# Minibinder swaps at the Pcc1 interface

The target was the transcription factor Pcc1 from leotiomyceta.

Target sequence: MPSPDFPYSLTLRIPLPSQRLAETALKALVVDAELSPLVRRGLAVERHLLMVDYAAATNRMLRVAVNSFLDNVKVVLHVMQLLDVDVLQWQSQVPSS

Starting minibinder: QKKKYFVWDVKIEIRIRLKGKRKTIYLLIRVDPKGIHIYMVFDGDDDDDDDDAVFFLYNLLNP

Predicted complex (target, then binder):
């Protein structure tokens, strides 16, 4: 929960090809939880979405934390691409509606 | 040789709270066999007040 001491916040919603892959990503990303006491993070999976929330004491702390997190996400996505061909078919078959 | 040459685009939705206002921005992560790239993507139905979101994204991607 954000508090008055953590006024800068954001939420990321990261779609993955399945709930299984979203949960796998969660497990990989939880390991990298070396956070400053000025930053708070929450991770959860809802359906195929990896939900991430951040709250920080300053905008700079928020930017640094999120940027580091996105670097880790890039690695996770790359590993999934290399190991799971079905990921690519899911991406190409998602219609606009 | 086709294995590991697929391109995968992941559209990440970011909802940011700035001074009590909420902004929605999108990032595209392109996973390419040659590398991984992040692109800023704006949906066109935002208000004309996307300067705050642009400054946040610019500073996020260029720490």
């Amino acid at each position: 929960m954000p508090s008055p001491d953590f006024p800068y916040s954001l939420t990321l919603r990261i779609p993955l090809p399945s709930q299984r892959l979203a949960e796998t990503a969660l497990k990989a990303l939880v390991v990298d939880a070396e956070l400053s006491p000025l930053v708070r993070r929450g991770l959860a999976v809802e359906r195929h979405l990896l939900m991430v929330d951040y709250a920080a004491a300053t905008n700079r702390m928020l930017r640094v934390a999120v940027n580091s997190f996105l670097d880790n996400v890039k690695v996770v996505l790359h590993v999934m691409q290399l190991l799971d061909v079905d990921v690519l078919q899911w991406q190409s078959q998602v219609p606009s509606s | 040789q086709k294995k590991k040459y697929f391109v995968w685009d992941v559209k990440i939705e970011i909802r940011i709270r700035l001074k009590g206002k909420r902004k929605t921005i999108y990032l595209l992560i392109r996973v390419d066999p040659k590398g991984i790239h992040i692109y800023m993507v704006f949906d066109g139905d935002d208000d004309d007040d996307d300067d705050d979101a642009v400054f946040f994204l610019y500073n996020l991607l260029n720490p």

All structures and binding changes described here were predicted by computer, and none was measured.

## The first strand and surrounding loops

As a result of I14A+D52E, the binder gained predicted affinity, and both swaps were kept. In its first strand, Ile14 had rested against target Leu10 and Leu12, whereas alanine only grazed Thr11 and Leu12. Further along, binder Leu18 reached target Tyr8, and binder Lys19 made a backbone hydrogen bond with target Pro7. The smaller side chain may have let the strands pair further, although D52E, away from the interface, was not tested separately.

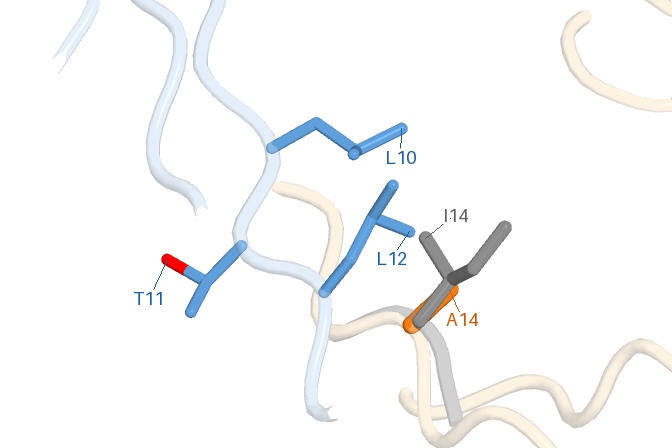
I14A beside target Leu10, Thr11 and Leu12, with the old side chain gray, the new one orange and target residues blue. These views use one predicted model apiece and draw its polar contacts as dashes; a bond that most other predictions lack is treated as absent in the text.

The V7F+I12K+L61V mutant was probably far looser than the best design so far, and it could not be placed reliably on the target. Binder Ile12 had nestled against target Leu12 and Ile14, a nonpolar site ill suited to a charged lysine. That made I12K the likeliest cause, since binder Val7 and Leu61 had made little or no contact.

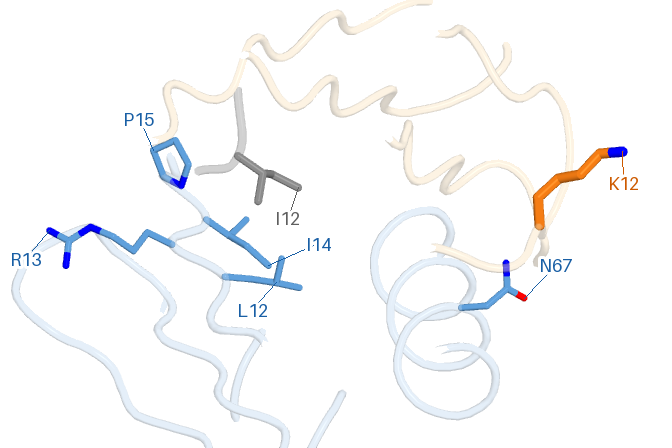
I12K laid onto the earlier pose, near target Leu12, Arg13, Ile14 and Pro15.

With D32T in place, the binder matched the best design so far in predicted affinity, and the swap was not kept. Both aspartate and threonine at this second-strand position only brushed target Gln81, so the charge seemed to matter little.

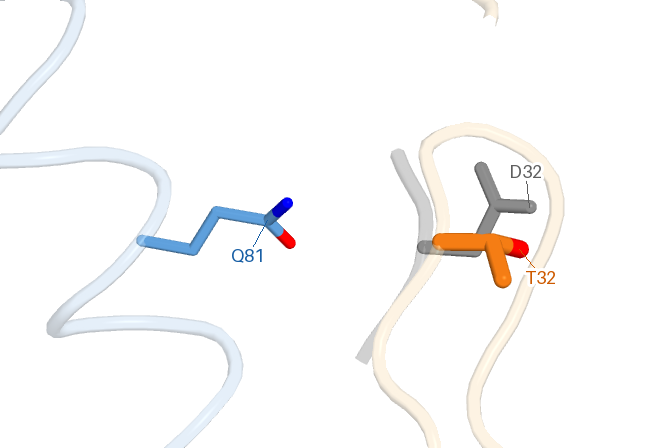
D32T beside target Gln81.

F6Y+I29A likely made the binder looser. Its loop residue Tyr6 gained contact with target Gln81, Val87 and Trp90, but Ala29 in its second strand could not reach target Leu77 as isoleucine had. Binder Val10 also left Leu77, and binder Trp8 left target Leu16. The thinner hydrophobic packing plausibly outweighed anything the tyrosine added.

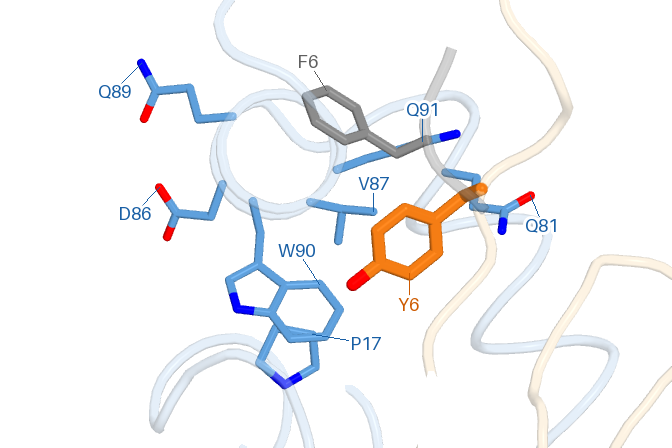
F6Y near target Gln81, Val87 and Trp90.

Taken on its own, P63I appeared to disfavor binding in the model. The binder's terminal residue skimmed target Asn67 either way, while its distant Lys19 lost side-chain contact with target Pro7. The local contacts did not explain the decline.

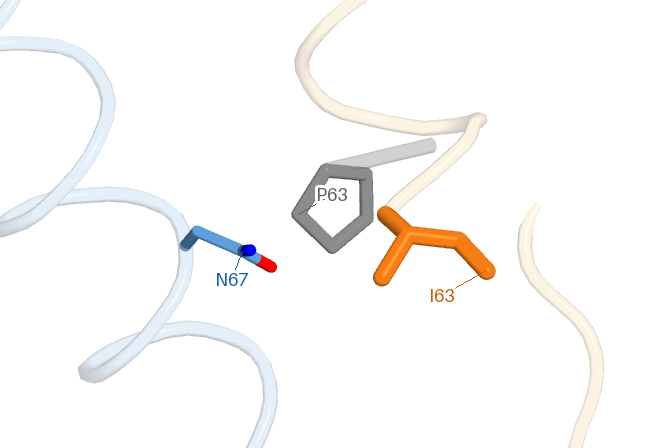
P63I beside target Asn67.

After V7T+I25A+K34R, predicted affinity was neither gained nor lost, and the swaps were dropped. None of these binder positions, two in loops and one in the second strand, touched the target consistently before or after.

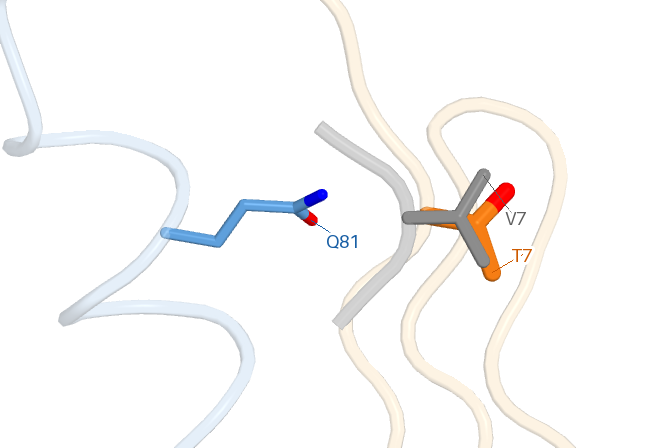
V7T with target Gln81.

The A14N mutant was probably far looser than the best design so far, with no dependable bound arrangement. Binder Ala14 had lain lightly against target Thr11 and Leu12. Because the bulkier isoleucine had been accommodated there, polarity was a better explanation than size: an amide is costly to bury without hydrogen-bond partners.

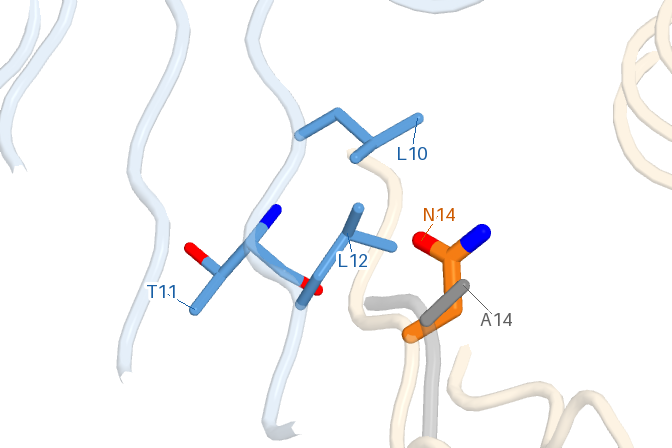
A14N beside target Leu10, Thr11 and Leu12.

## Along the target's helices

With N59D in place, the binder outperformed the best design so far in the predictions, and the swap was carried forward. This position in the binder's second helix made only glancing contact with target Arg63, before and after. No salt bridge appeared, but a negative charge near that arginine may have supplied longer-range attraction.

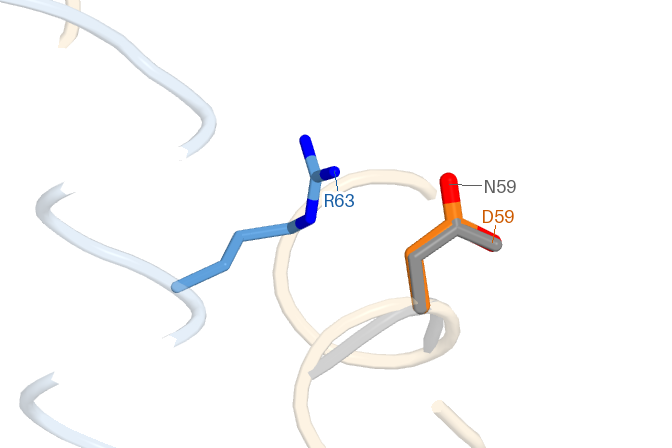
Binder swap N59D beside target Arg63.

F6L+D9Q+F56W likely made the binder much looser. Its helical Phe56 had sat against target Asn59, Leu62 and Arg63; tryptophan hydrogen-bonded to Asn59 and extended to Val66. Binder Leu6 kept the backbone bond to target Gln81, and position 9 stayed clear of the target. However, binder Val31 and Leu60 lost their backbone bonds to target Gln81 and Asn67, respectively. The larger ring may have shifted the binder, though its effect was not isolated.

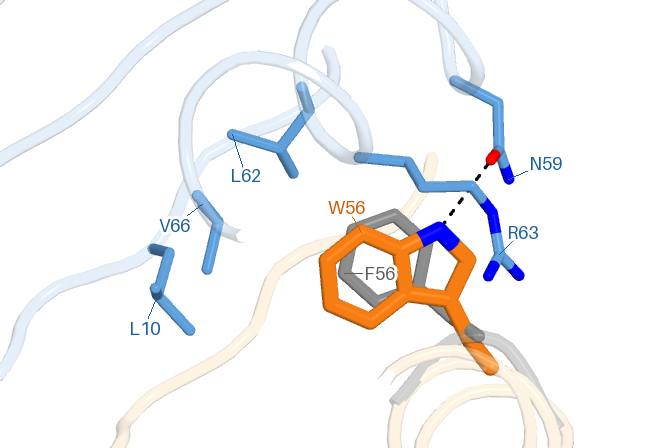
F56W among target Leu10, Asn59, Leu62, Arg63 and Val66.

By itself, I38M appeared to disfavor modelled binding strongly. Methionine in the binder's third strand met target Leu70 and Lys74, just as isoleucine had. Binder Leu60 gained contact with Leu70 but lost its backbone bond to target Asn67. These small changes hardly explained so large a drop, although a flexible methionine may support a strand less well than a β-branched residue.

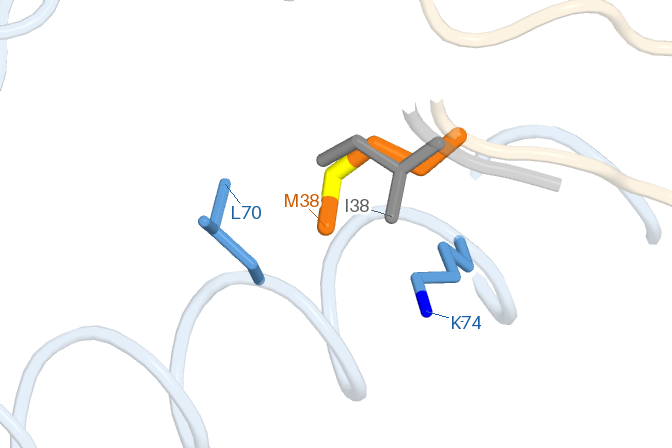
I38M against target Leu70 and Lys74.

K3Y+V7T left predicted affinity essentially unchanged and was not kept. Both positions lay in the binder's N-terminal loop, and neither old nor new side chains engaged the target steadily.

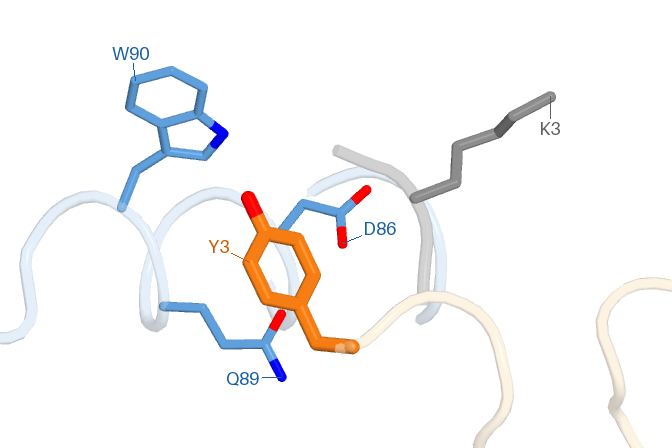
K3Y with the old binder laid onto the new pose, near target Asp86, Gln89 and Trp90.

The F56Y mutant was probably far looser than the best design so far. Tyrosine hydrogen-bonded to target Asn59 but gave up the phenylalanine's contacts with Leu62 and Arg63. The neighboring strand pairing also frayed: binder Arg17, Leu18 and Lys19 lost interactions with target Ser9, Tyr8 and Pro7, respectively. Like tryptophan, tyrosine added bulk and a polar group, and the new bond seemed poor compensation for a disturbed fit.

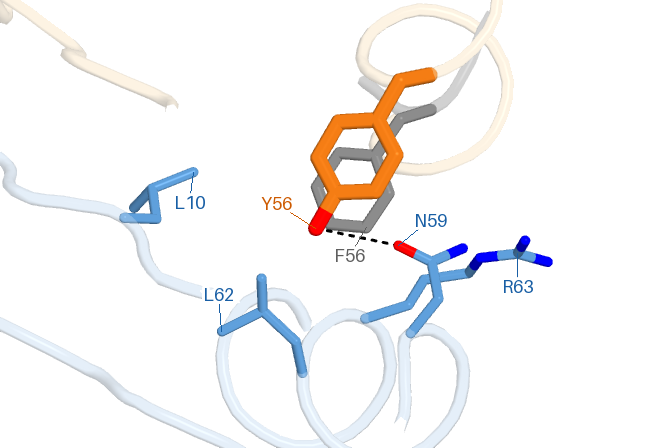
F56Y among target Leu10, Asn59, Leu62 and Arg63.

With V31R+L60E in place, the binder fell far below the best design so far in predicted affinity. In its second strand, Arg31 still touched target Gln81 but lost valine's backbone bond to it and its contact with Leu77. In its helix, Glu60 touched only target Asn67, giving up leucine's backbone bond there and its packing with Arg63 and Val66. Both swaps put charge into hydrophobic contacts, so either could have been responsible.

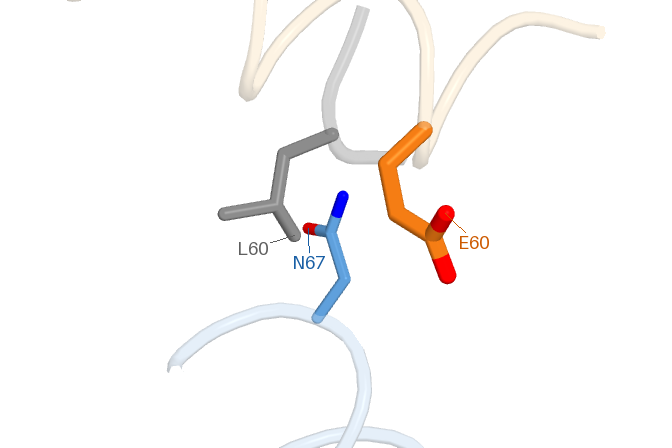
L60E beside target Asn67, with the old binder laid onto the new pose.

## The His78 patch and the periphery

D32T+I36V+D46P likely made the binder tighter, and all three swaps were retained. Its third-strand Val36 preserved isoleucine's contacts with target Lys74 and His78, while Pro46 in its first helix stayed off the interface. Binder Thr32 and Pro33 now made backbone hydrogen bonds to His78, and binder Phe6 settled against target Gln81, although binder Val10 left target Leu77. Since D32T alone had been neutral, the gain probably needed another of the swaps; perhaps the shorter valine let the turn approach His78.

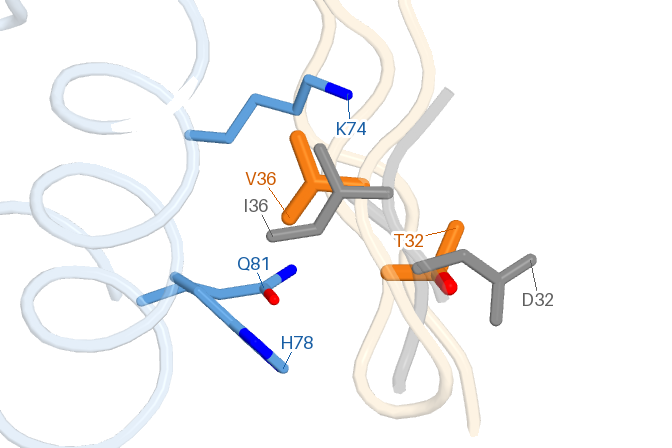
I36V and D32T near target Lys74, His78 and Gln81.

Taken together, R17H+G35N+P63L appeared to disfavor predicted binding. Binder His17 kept the backbone pairing with target Ser9 but lost arginine's contact with Pro2. Binder Asn35 only grazed target His78, as glycine had, and binder Leu63 lost proline's light touch on target Asn67. New contacts from binder Val10 and Ile29 to target Leu77 and Lys74 did not compensate. Replacing a glycine beside a turn may have added strain, but no single cause stood out.

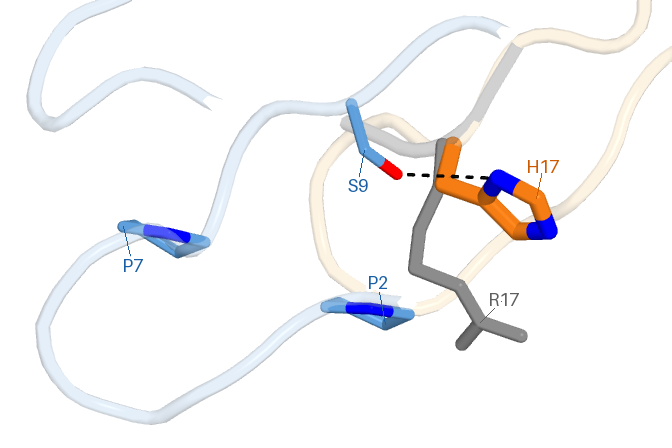
R17H near target Pro2, Pro7 and Ser9.

Q1D+H37T neither raised nor lowered predicted affinity and was set aside. Neither binder position, at the N-terminus or in the third strand, contacted the target steadily. Binder Pro33 gained contact with target Gln81, while binder Glu13 lost its salt bridge to target Arg13, suggesting that this ion pair was not essential.

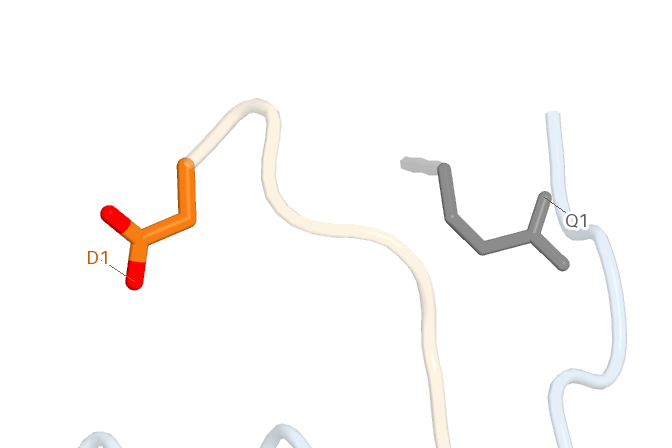
Q1D with the old binder laid onto the new pose and no target residue close enough to draw.

## The strand pairing and the Leu77 patch

The E13N+L18A+V31L mutant was probably far looser than the best design so far. Binder Asn13 kept its backbone pairing with target Arg13 but lost the side-chain packing and salt bridge. Binder Ala18 still touched target Tyr8, yet neighboring Lys19 lost Tyr8 and its backbone bond to target Pro7. Binder Leu31 kept valine's contacts with target Leu77, His78 and Gln81, but not the backbone bond to Gln81. The damage seemed to be spread over several sites.

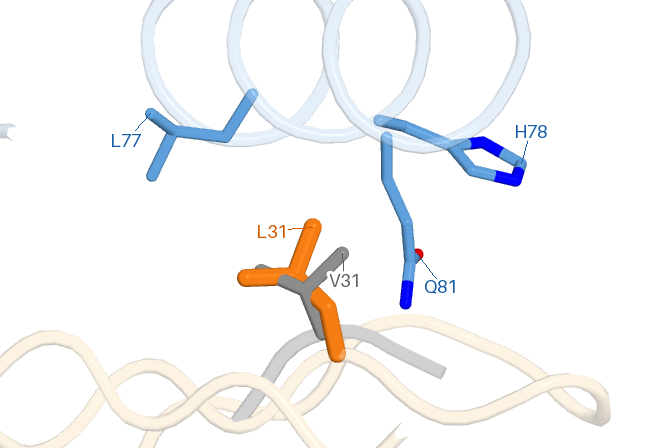
V31L against target Leu77, His78 and Gln81.

With K3I+V10M+L61Q in place, predicted binding was much weaker. The binder's first-strand Met10 traded valine's contact with target Pro15 for one with Leu77. Binder Gln61 gained a hydrogen bond to target Asn67, and binder Ile3 lost lysine's faint contact with target Gln91. Meanwhile, binder Val31 and Thr32 lost their backbone bonds to target Gln81 and His78. The longer methionine may have pushed that region apart, though it was never tested alone.

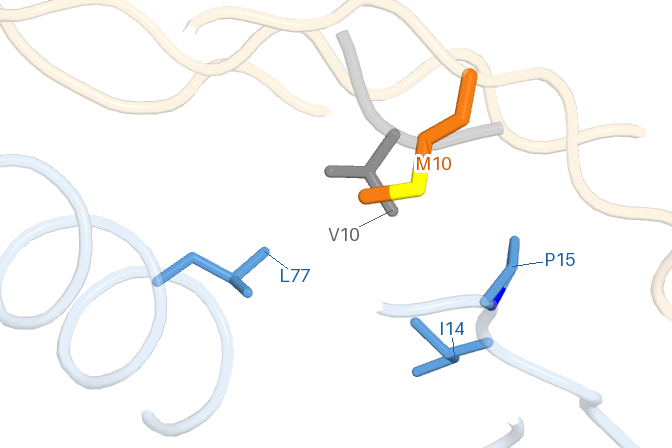
V10M near target Ile14, Pro15 and Leu77.

W8Q likely made the binder far looser. Its first-strand Trp8 had filled a largely hydrophobic pocket formed by target Leu16, Pro17, Leu77, Met80, Gln81 and Val87, whereas glutamine reached only Gln91. Binder Ile12 also left target Leu12, and binder Glu13 lost its backbone pairing with target Arg13. The large ring thus appeared both to fill the pocket and to hold the strand in place.

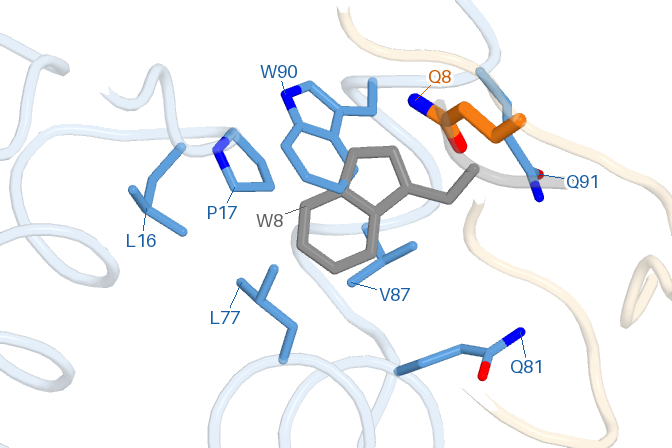
W8Q near target Leu16, Pro17, Leu77, Gln81 and Gln91.

## The resulting design

The best design overall carried I14A+D32T+I36V+D46P+D52E+N59D. It was predicted to bind far better than the start, through a confidently modelled interface.

Final sequence: QKKKYFVWDVKIEARIRLKGKRKTIYLLIRVTPKGVHIYMVFDGDPDDDDDEAVFFLYDLLNP

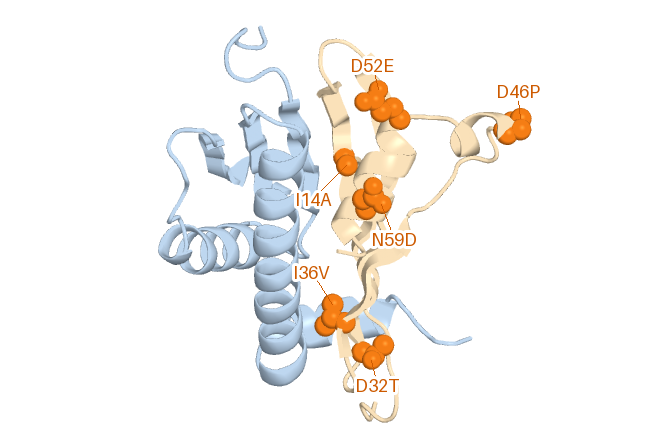
The final complex, with the target pale blue, the binder pale orange and side chains that differ from the start as orange spheres.

## What Pcc1 wants from a binder

The predictions favored a binder strand paired along the target's edge from Pro7 to Arg13, through the backbone of binder residues 13, 15, 17 and 19. On that strand, they favored tryptophan at 8 for the pocket around target Leu77 and Met80, aliphatic residues at 10 and 12, and a small nonpolar residue at 14.

Against the target's helices, the favored binder had β-branched hydrophobic residues at 29, 31, 36 and 38, with backbone hydrogen bonds to target His78 and Gln81. Its own helix did best with phenylalanine at 56, leucine at 60 and aspartate at 59, near target Arg63.

Single swaps argued against polar amides at binder positions 8 and 14, methionine at 38, tyrosine at 56 and isoleucine in place of the terminal proline. Combined swaps argued less directly against charge at 12, 31 and 60, and against shortening Ile29. New side-chain hydrogen bonds did not rescue mutants that lost packing or backbone bonds, and mutants changed only away from the interface were predicted to gain nothing.